The target is a TIGR03618 family F420-dependent PPOX class oxidoreductase.

Target sequence: MTDPVDTKAKLEAFLAEPRLGTLITRRRDGTPVGVPVWFEWTGTSVEMFASRTSAKVRRVRKNPAASLVVANHIGEYEAWVSFEGAVTVSDQGGIELANRLASRYWDLSDPRNRKELDSWERNPEAFCLLKLTPHRIRTG

Starting antibody Fv, with heavy and light chains each numbered sequentially: VH: QITLKESGPTLVKPTQTLTLTCTVSGFSLTDYAVNWIRQPPGKALEWLGVIYEEGSKFYNAAFMSRLTITKDNSKNQVVLTMNNMDPVDTATYYCARVDEDDPTYAFAYWGQGTLVTVSS VL: DIQMTQSPSSLSASVGDRVTITCKASQDISSELAWYQQKPGKAPKLLIYDASTRATGVPDRFSGSGYGTDFTFTISSLQPEDIATYFCQQSAYMPLTFGQGTKLEIK

Predicted structure:
Amino acid sequence: MTDPVDTKAKLEAFLAEPRLGTLITRRRDGTPVGVPVWFEWTGTSVEMFASRTSAKVRRVRKNPAASLVVANHIGEYEAWVSFEGAVTVSDQGGIELANRLASRYWDLSDPRNRKELDSWERNPEAFCLLKLTPHRIRTG
Amino acid sequence: QITLKESGPTLVKPTQTLTLTCTVSGFSLTDYAVNWIRQPPGKALEWLGVIYEEGSKFYNAAFMSRLTITKDNSKNQVVLTMNNMDPVDTATYYCARVDEDDPTYAFAYWGQGTLVTVSS
Amino acid sequence: DIQMTQSPSSLSASVGDRVTITCKASQDISSELAWYQQKPGKAPKLLIYDASTRATGVPDRFSGSGYGTDFTFTISSLQPEDIATYFCQQSAYMPLTFGQGTKLEIK
């Protein structure tokens, strides 16, 4: 059993590195769907961006209940976190987060990545911000 | 059975405001977004905007200065308002919805469309 | 905005012919492309979504393929009832944008 302060510091260090998260949402019939996402932990919420047309955005607009699981890379010591909560969709902030996360998750010297980010920047209104506010955080 | 039906005036004069109503049946407006799309005669379709389940809206930037989409969930109605109509706005206007199971944003359900002519 | 360019703009073919229509996106849209059939005076009918998946009830003769920027729609054996305009739509980015259409006539 870990000290709450110690656990928070370890969690923040674990999440500060670029990791893929698995966002779990539900179809209207309740079927769970997991998709990989880039994310940023703010200390109180998980922020993600997506295209307004994406299926994950449509799912959370119908049912905001969601979770995000983040696990260690192969070869690291075992560690994981699960955030359980609700996702809100905001019309503002998506492209700004996309730019921030692209510089963390991609090698922007690769012309394929640079080209993709440039295309997003040409269509900034296409993106929305997803904010998962957890009511439970589980760690292992 | 899912249906959408557009209604409203078929003739407006330049500078007037167009108001069209999309009446839906077979689904709830709290469960599905509704989109407005128009087609000028002989030309490509143009997406105008969407009103989401929770009431937020997103408009095509080309039209957003004069476009408003609202809805009344209890009446199953979505309303398009477009100010300052011009003859170039002559088009068939459609309301449309995506299918729940489609992983992409393609329109499986369309209204029959209503032709709006803008002329003096 | 993503421009969708179709080829050809019009086409005449005989019953039984294989018909191919192409659609090119101005940017990578992955598989986020739909094909519609529209007969005069009618609303569009969705035929293909996600580049290659047939919508419910659409006959096997209609197919789609492609990824990224280059997409193809095929009618394997043209039937008399296939006279229509066909067009593509991208859904990767809002505003959603449509091709200008291909008018198909039967000789």
């Amino acid at each position: 059993m870990t000290d709450p302060v110690d656990t928070k510091a370890k969690l923040e260090a674990f999440l500060a590195e670029p990791r893929l998260g698995t966002l779990i949402t539900r179809r209207r019939d309740g079927t769970p769907v997991g998709v990989p996402v880039w994310f940023e932990w703010t200390g109180t919420s998980v922020e993600m961006f997506a295209s307004r047309t994406s299926a994950k955005v449509r799912r959370v607009r119908k049912n905001p209940a969601a979770s995000l699981v983040v696990a260690n890379h192969i070869g690291e010591y075992e560690a994981w976190v699960s955030f359980e909560g609700a996702v809100t969709v905001s019309d503002q902030g998506g492209i700004e987060l996309a730019n921030r996360l692209a510089s963390r998750y991609w090698d922007l010297s690769d012309p394929r990545n640079r080209k993709e980010l440039d295309s997003w920047e040409r269509n900034p209104e296409a993106f929305c911000l997803l904010k998962l506010t957890p009511h439970r955080i589980r760690t292992g | 059975q899912i249906t959408l039906k557009e209604s409203g005036p078929t003739l407006v004069k330049p500078t007037q405001t167009l108001t069209l109503t999309c009446t839906v049946s077979g689904f709830s407006l709290t469960d599905y977004a509704v989109n407005w799309i128009r087609q000028p005669p002989g030309k490509a379709l143009e997406w105008l905007g969407v009103i989401y389940e929770e009431g937020s809206k997103f408009y095509n930037a080309a039209f957003m200065s004069r476009l408003t989409i609202t809805k009344d969930n209890s009446k199953n109605q979505v309303v398009l308002t477009m100010n300052n109509m011009d003859p170039v706005d002559t088009a068939t206007y459609y309301c449309a919805r995506v299918d729940e199971d489609d992983p992409t944003y393609a329109f499986a359900y369309w209204g029959q469309g209503t032709l709006v002519t803008v002329s003096s | 905005d993503i421009q969708m360019t179709q080829s050809p703009s019009s086409l005449s073919a005989s019953v039984g012919d294989r018909v191919t229509i192409t659609c090119k996106a101005s940017q990578d849209i992955s598989s986020e492309l739909a094909w519609y059939q529209q007969k005069p005076g009618k609303a569009p009918k969705l035929l293909i979504y996600d580049a290659s998946t047939r919508a419910t009830g659409v006959p096997d003769r209609f197919s789609g393929s492609g990824y990224g920027t280059d997409f193809t729609f095929t009618i394997s054996s043209l039937q008399p009832e296939d006279i229509a305009t066909y067009f593509c739509q991208q859904s990767a980015y809002m505003p959603l944008t449509f091709g200008q259409g291909t008018k198909l006539e039967i000789k």

All structures here are computed rather than measured, so every effect on binding is a prediction.

## Candidate 1: heavy D102E

Heavy D102E lengthens a CDR-H3 aspartate that makes a backbone hydrogen bond with target Arg58. Affinity is expected to stay about the same, and the starting sequence remains the working design. Glutamate keeps the bond, plausibly because it depends little on side-chain length, although heavy Thr104 loses its own bond to that arginine.

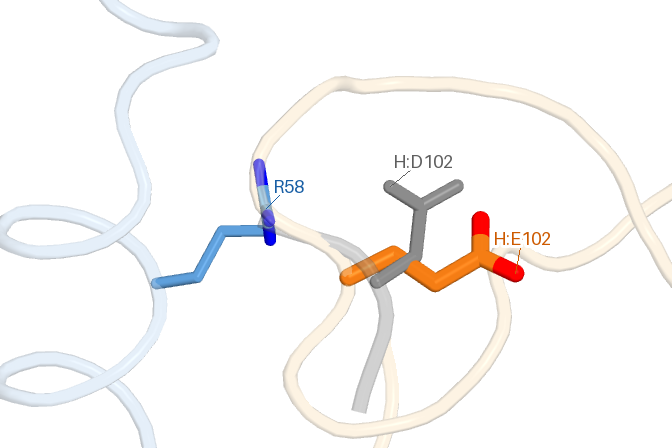
Heavy D102E beside target Arg58, with the old side chain in gray, the new one in orange and the target residue in blue. Only one of the repeated predictions is pictured each time, with dashes for its possible hydrogen bonds; only those that persist from model to model count as bonds in the text.

## Candidate 2: heavy V98Q and P103Y

In CDR-H3, heavy V98Q replaces a valine that grazes target Arg58, and heavy P103Y replaces a proline with a backbone hydrogen bond to it. The pair is expected to reduce affinity sharply and is dropped. No reliable binding pose emerges. Added bulk may distort the loop, but neither mutation can be singled out.

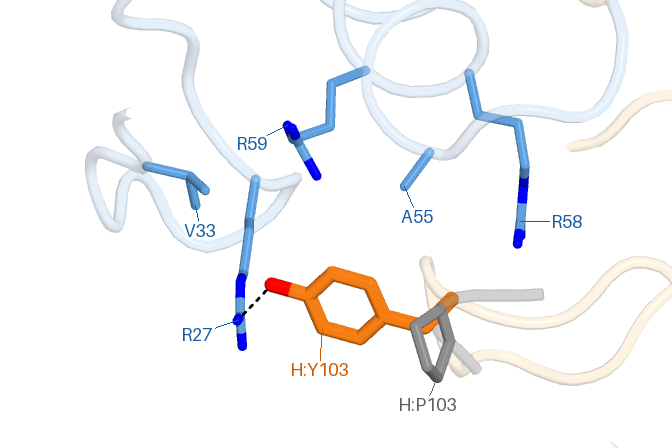
Heavy P103Y with target Arg27, Val33, Ala55, Arg58 and Arg59.

## Candidate 3: heavy T104W

Heavy T104W puts tryptophan in place of a CDR-H3 threonine that shares a backbone hydrogen bond with target Arg58. A large reduction in affinity is expected, so threonine stays. The modeled complex is too uncertain to assign contacts, though the indole ring may be too large for this position.

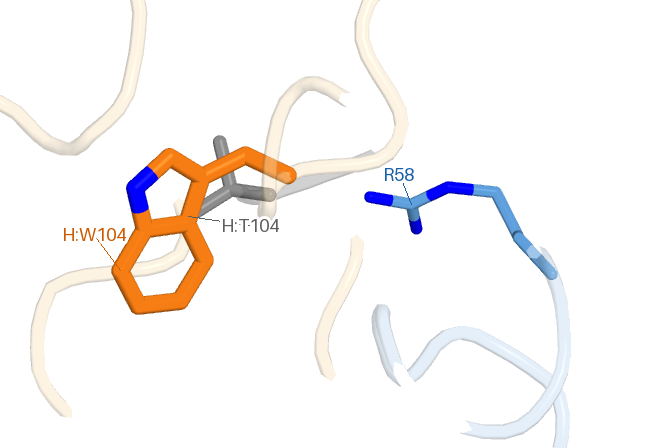
Heavy T104W beside target Arg58.

## Candidate 4: heavy T104L

Heavy T104L exchanges the same threonine, with its backbone bond to target Arg58, for leucine. This mutation is also expected to reduce affinity greatly and is discarded. The pose is again unresolved. Together, the two substitutions suggest that the loop tolerates larger hydrophobic side chains poorly here.

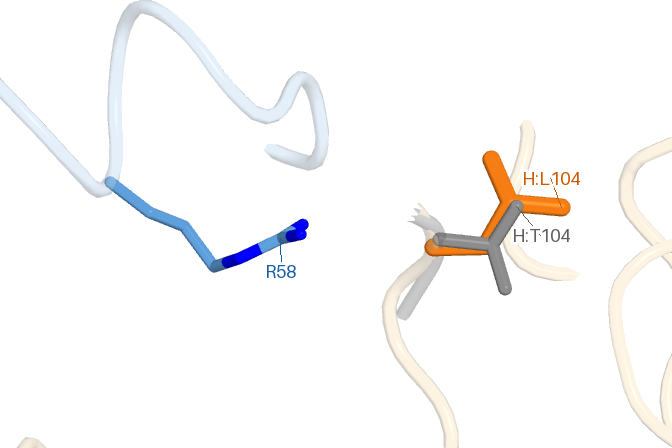
Heavy T104L beside target Arg58.

## Candidate 5: heavy Y52Q

Heavy Y52Q removes a CDR-H2 ring that rests against target Arg61. Expected affinity falls steeply, and the working design keeps tyrosine. Without a dependable pose the cause is uncertain, but glutamine probably cannot replace the flat aromatic surface that suits an arginine.

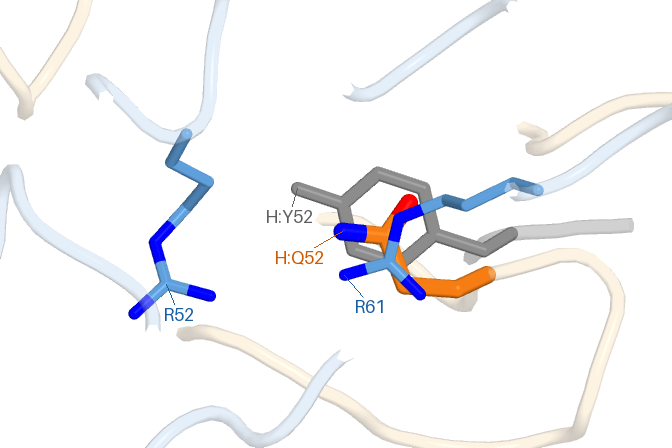
Heavy Y52Q with target Arg52 and Arg61.

## Candidate 6: heavy E54Q and light Y93F

Heavy E54Q neutralizes a CDR-H2 glutamate salt-bridged to target Arg61. Light Y93F removes the hydroxyl from a CDR-L3 tyrosine nestled against target Trp120, Asn123, Ala126 and Phe127. Little change in affinity is expected, and neither mutation is kept.

The glutamine only brushes target Arg61, while the phenylalanine retains its packing except against target Trp120. A close approach of like charges, light Asp28 and target Glu116, also disappears. That relief may offset the lost contacts, or those contacts may contribute little.

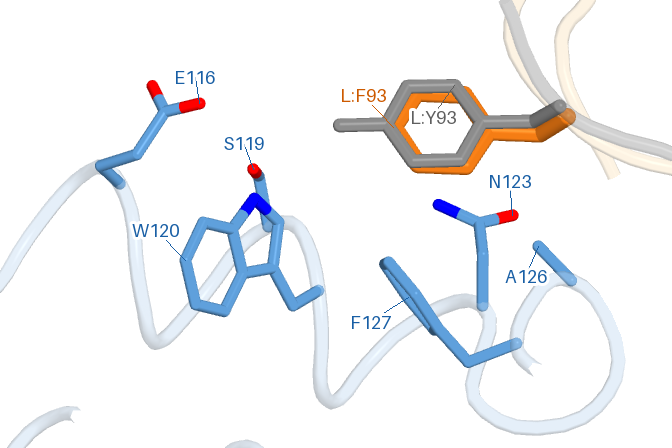
Light Y93F with target Glu116, Ser119, Trp120, Asn123, Ala126 and Phe127.

## Candidate 7: heavy Y32W

Heavy Y32W enlarges a CDR-H1 aromatic residue in marginal contact with target Arg28 and Lys62. The mutation is expected to leave affinity essentially unchanged and is not adopted. Tryptophan lies against target Lys62, but extra nonpolar surface apparently offers little between these positive charges.

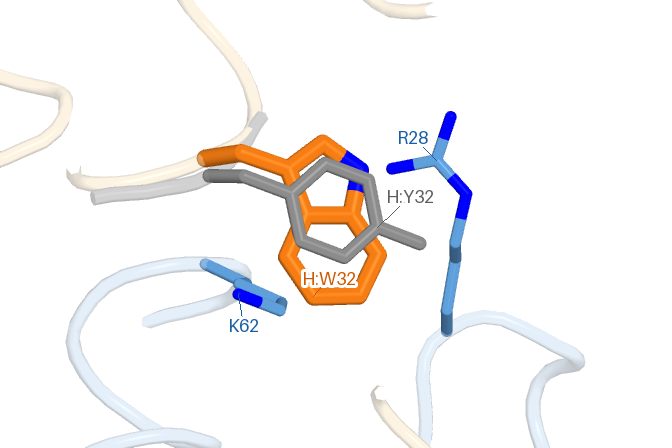
Heavy Y32W with target Arg28 and Lys62.

## Candidate 8: heavy Y32E

Heavy Y32E substitutes glutamate for the same tyrosine at the fringe of target Arg28 and Lys62. It is expected to enhance affinity and enters the working design. The carboxylate forms salt bridges with both residues, suggesting that charge matching matters more here than ring size. Elsewhere, light Asp28 no longer sits close to target Glu116.

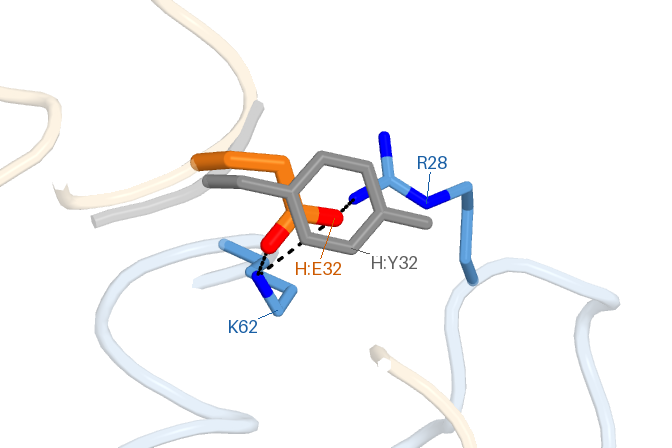
Heavy Y32E with target Arg28 and Lys62.

## Candidate 9: heavy Y52F and light A92K

Heavy Y52F takes the hydroxyl off the ring that meets target Arg61. Light A92K replaces a CDR-L3 alanine that has backbone hydrogen bonds with target Ser51 and Thr53. Together they are expected to reduce affinity severely, and both are rejected. The antibody cannot be placed with confidence. A long, positive lysine may fit poorly against this arginine-rich site, but the missing hydroxyl could also matter.

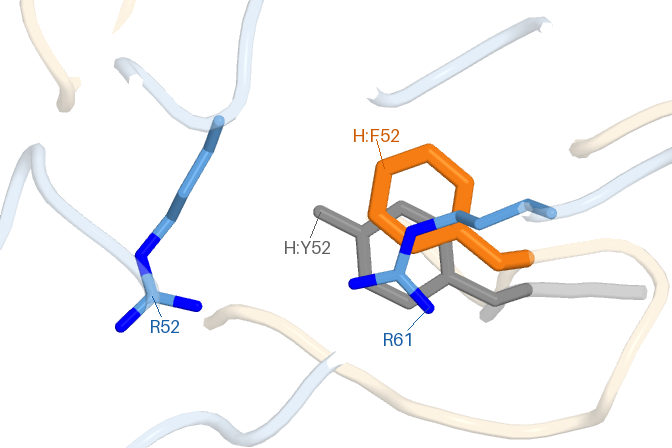
Heavy Y52F, laid onto the earlier design's pose, with target Arg52 and Arg61.

## Candidate 10: light M94W

Light M94W replaces a CDR-L3 methionine lying against target Arg52 and Thr53. Affinity is expected to drop substantially, so methionine is retained. No trustworthy pose is available to explain the loss, although a rigid indole may not fit where a flexible chain does.

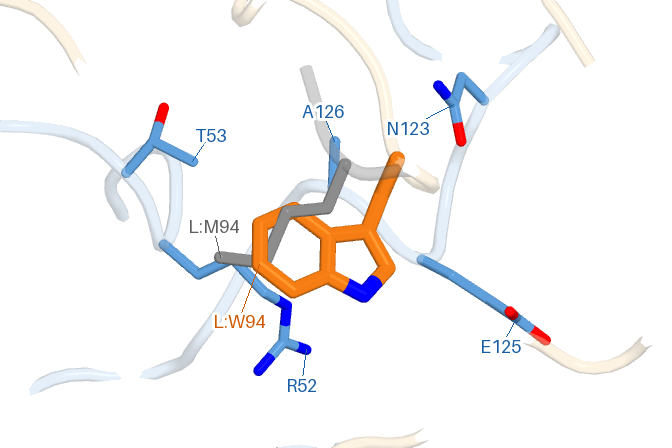
Light M94W with target Arg52, Thr53, Asn123, Glu125 and Ala126.

## Candidate 11: heavy P103S

Heavy P103S replaces the CDR-H3 proline, which in the working design only skims target Ala55 and Arg58. Enhanced affinity is expected, and serine is carried forward.

Serine itself makes only glancing contact with target Ala55, but its neighbors rearrange. Heavy Asp99 and Asp101 gain backbone hydrogen bonds with target Arg58, while heavy Asp102 trades its own for packing against target Ala55. Heavy Glu100 loses its packing and salt bridge with target Arg28. Removing proline's constraint probably lets the loop settle more favorably around target Arg58.

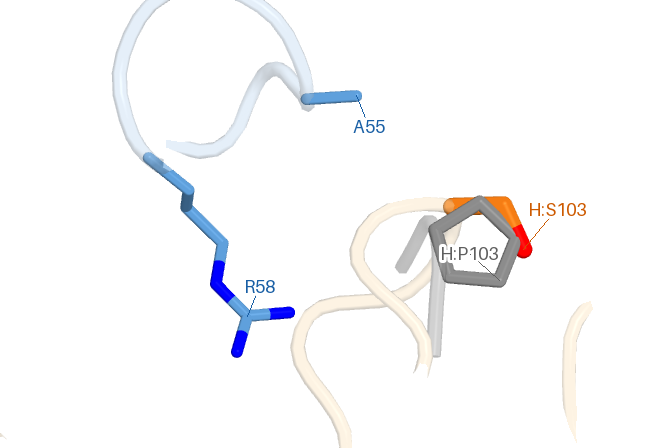
Heavy P103S with target Ala55 and Arg58.

## Candidate 12: heavy T104D

Heavy T104D introduces a negative charge at the threonine that still has a backbone bond with target Arg58. The mutation is expected to reduce affinity and is set aside. Aspartate scarcely contacts the arginine, and heavy Asp102 loses its packing against target Ala55. Since tryptophan and leucine also fare poorly, threonine's compact, branched shape may support the loop in a way that neither bulk nor charge replaces.

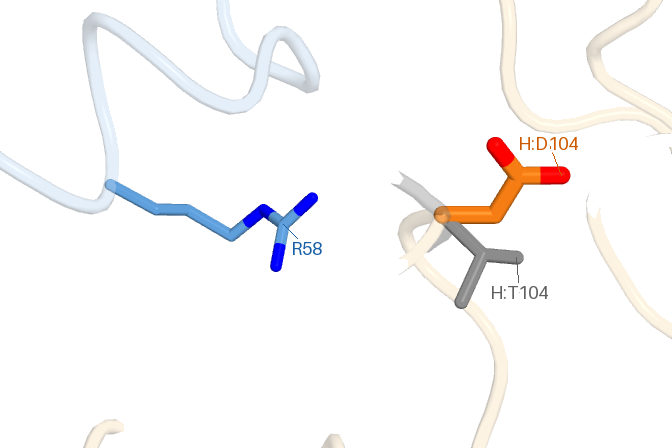
Heavy T104D beside target Arg58.

## Candidate 13: heavy D99Q and light S91G

Heavy D99Q neutralizes a CDR-H3 aspartate with a backbone hydrogen bond to target Arg58. Light S91G removes the side chain of a CDR-L3 serine similarly bonded to target Thr53. The combination is expected to enhance affinity, and both mutations join the working design.

Glycine preserves its bond, whereas glutamine has only slight contact with target Arg58. Heavy Glu100 gains a backbone bond to that arginine as heavy Thr104 loses one, and heavy Asp101 now presses against target Arg58 and Lys62. Packing is lost between heavy Asp102 and target Ala55, and between light Tyr93 and target Asn123. The benefit may come from a reseated CDR-H3, but it cannot be assigned to either mutation alone.

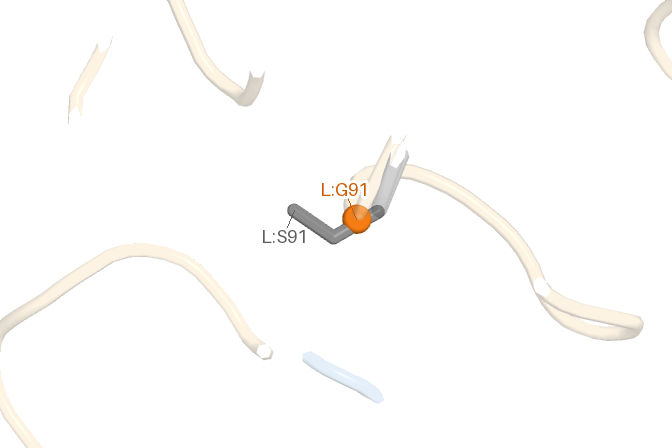
Light S91G, with no target residue close enough to be drawn.

## Candidate 14: heavy E32Y and G55D

Heavy E32Y restores tyrosine in place of the glutamate bridging target Arg28 and Lys62. Heavy G55D alters a CDR-H2 glycine that has no consistent target contact. Reduced affinity is expected, leaving the working design unchanged.

Tyrosine lies against both target residues without the salt bridges, and the new aspartate finds no steady partner. Heavy Asp31 gains packing and a salt bridge with target Arg28, apparently without compensating. Loss of the glutamate is the likely cause, in line with candidate 8, although replacing glycine may contribute.

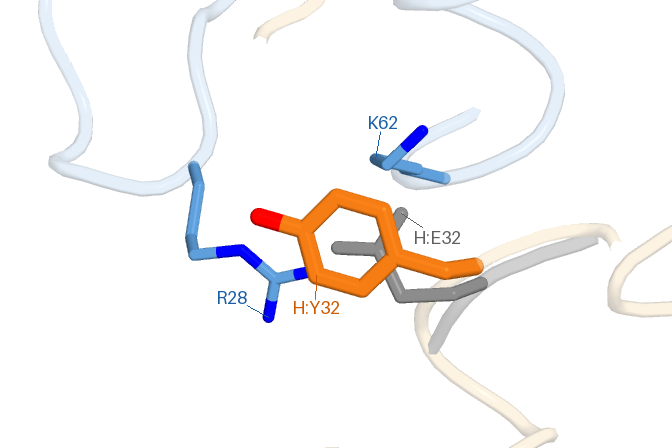
Heavy E32Y with target Arg28 and Lys62.

## Final design

Candidate 13 ranks highest, carrying heavy Y32E, D99Q and P103S with light S91G. Its interface is modeled with confidence, and these mutations together are expected to enhance affinity greatly over the starting design.

Final sequence: VH: QITLKESGPTLVKPTQTLTLTCTVSGFSLTDEAVNWIRQPPGKALEWLGVIYEEGSKFYNAAFMSRLTITKDNSKNQVVLTMNNMDPVDTATYYCARVQEDDSTYAFAYWGQGTLVTVSS VL: DIQMTQSPSSLSASVGDRVTITCKASQDISSELAWYQQKPGKAPKLLIYDASTRATGVPDRFSGSGYGTDFTFTISSLQPEDIATYFCQQGAYMPLTFGQGTKLEIK

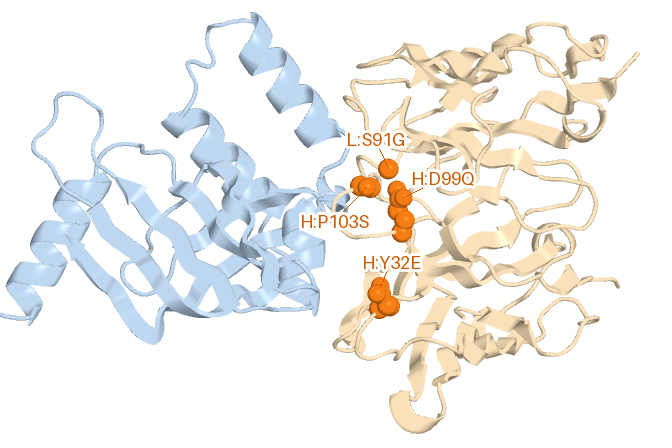
The final complex, with the target in pale blue, the binder in pale orange and side chains that differ from the start as orange spheres.

## What the predictions favor

The predictions favor acidic side chains placed to meet the target's basic residues. Heavy Glu32 bridges target Arg28 and Lys62, and heavy Glu53 and Asp101 also pair with that lysine. Heavy Asp102 engages target Arg27 and Arg59. Heavy Glu54 pairs with target Arg61, though this bridge may be dispensable.

Around target Arg58, loop shape appears to matter most. Heavy Glu100, Asp101 and Ser103 hold it through backbone hydrogen bonds, with serine preferred over proline at heavy 103 and threonine favored at heavy 104. The small light Gly91 and Ala92 likewise form backbone bonds with target Thr53.

Aromatic and flexible nonpolar side chains supply much of the packing. Heavy Tyr52 meets target Arg61, heavy Phe58 and light Met94 meet target Arg52, and heavy Tyr105 covers target Thr53 and Arg58. Light Tyr93 rests against target Ala126 and Phe127.

The predictions disfavor glutamine at heavy 52, large hydrophobic residues or aspartate at heavy 104, tryptophan at light 94, and an aromatic ring in place of the acid at heavy 32. Heavy V98Q with P103Y, and heavy Y52F with light A92K, are disfavored as pairs, with their individual effects unresolved.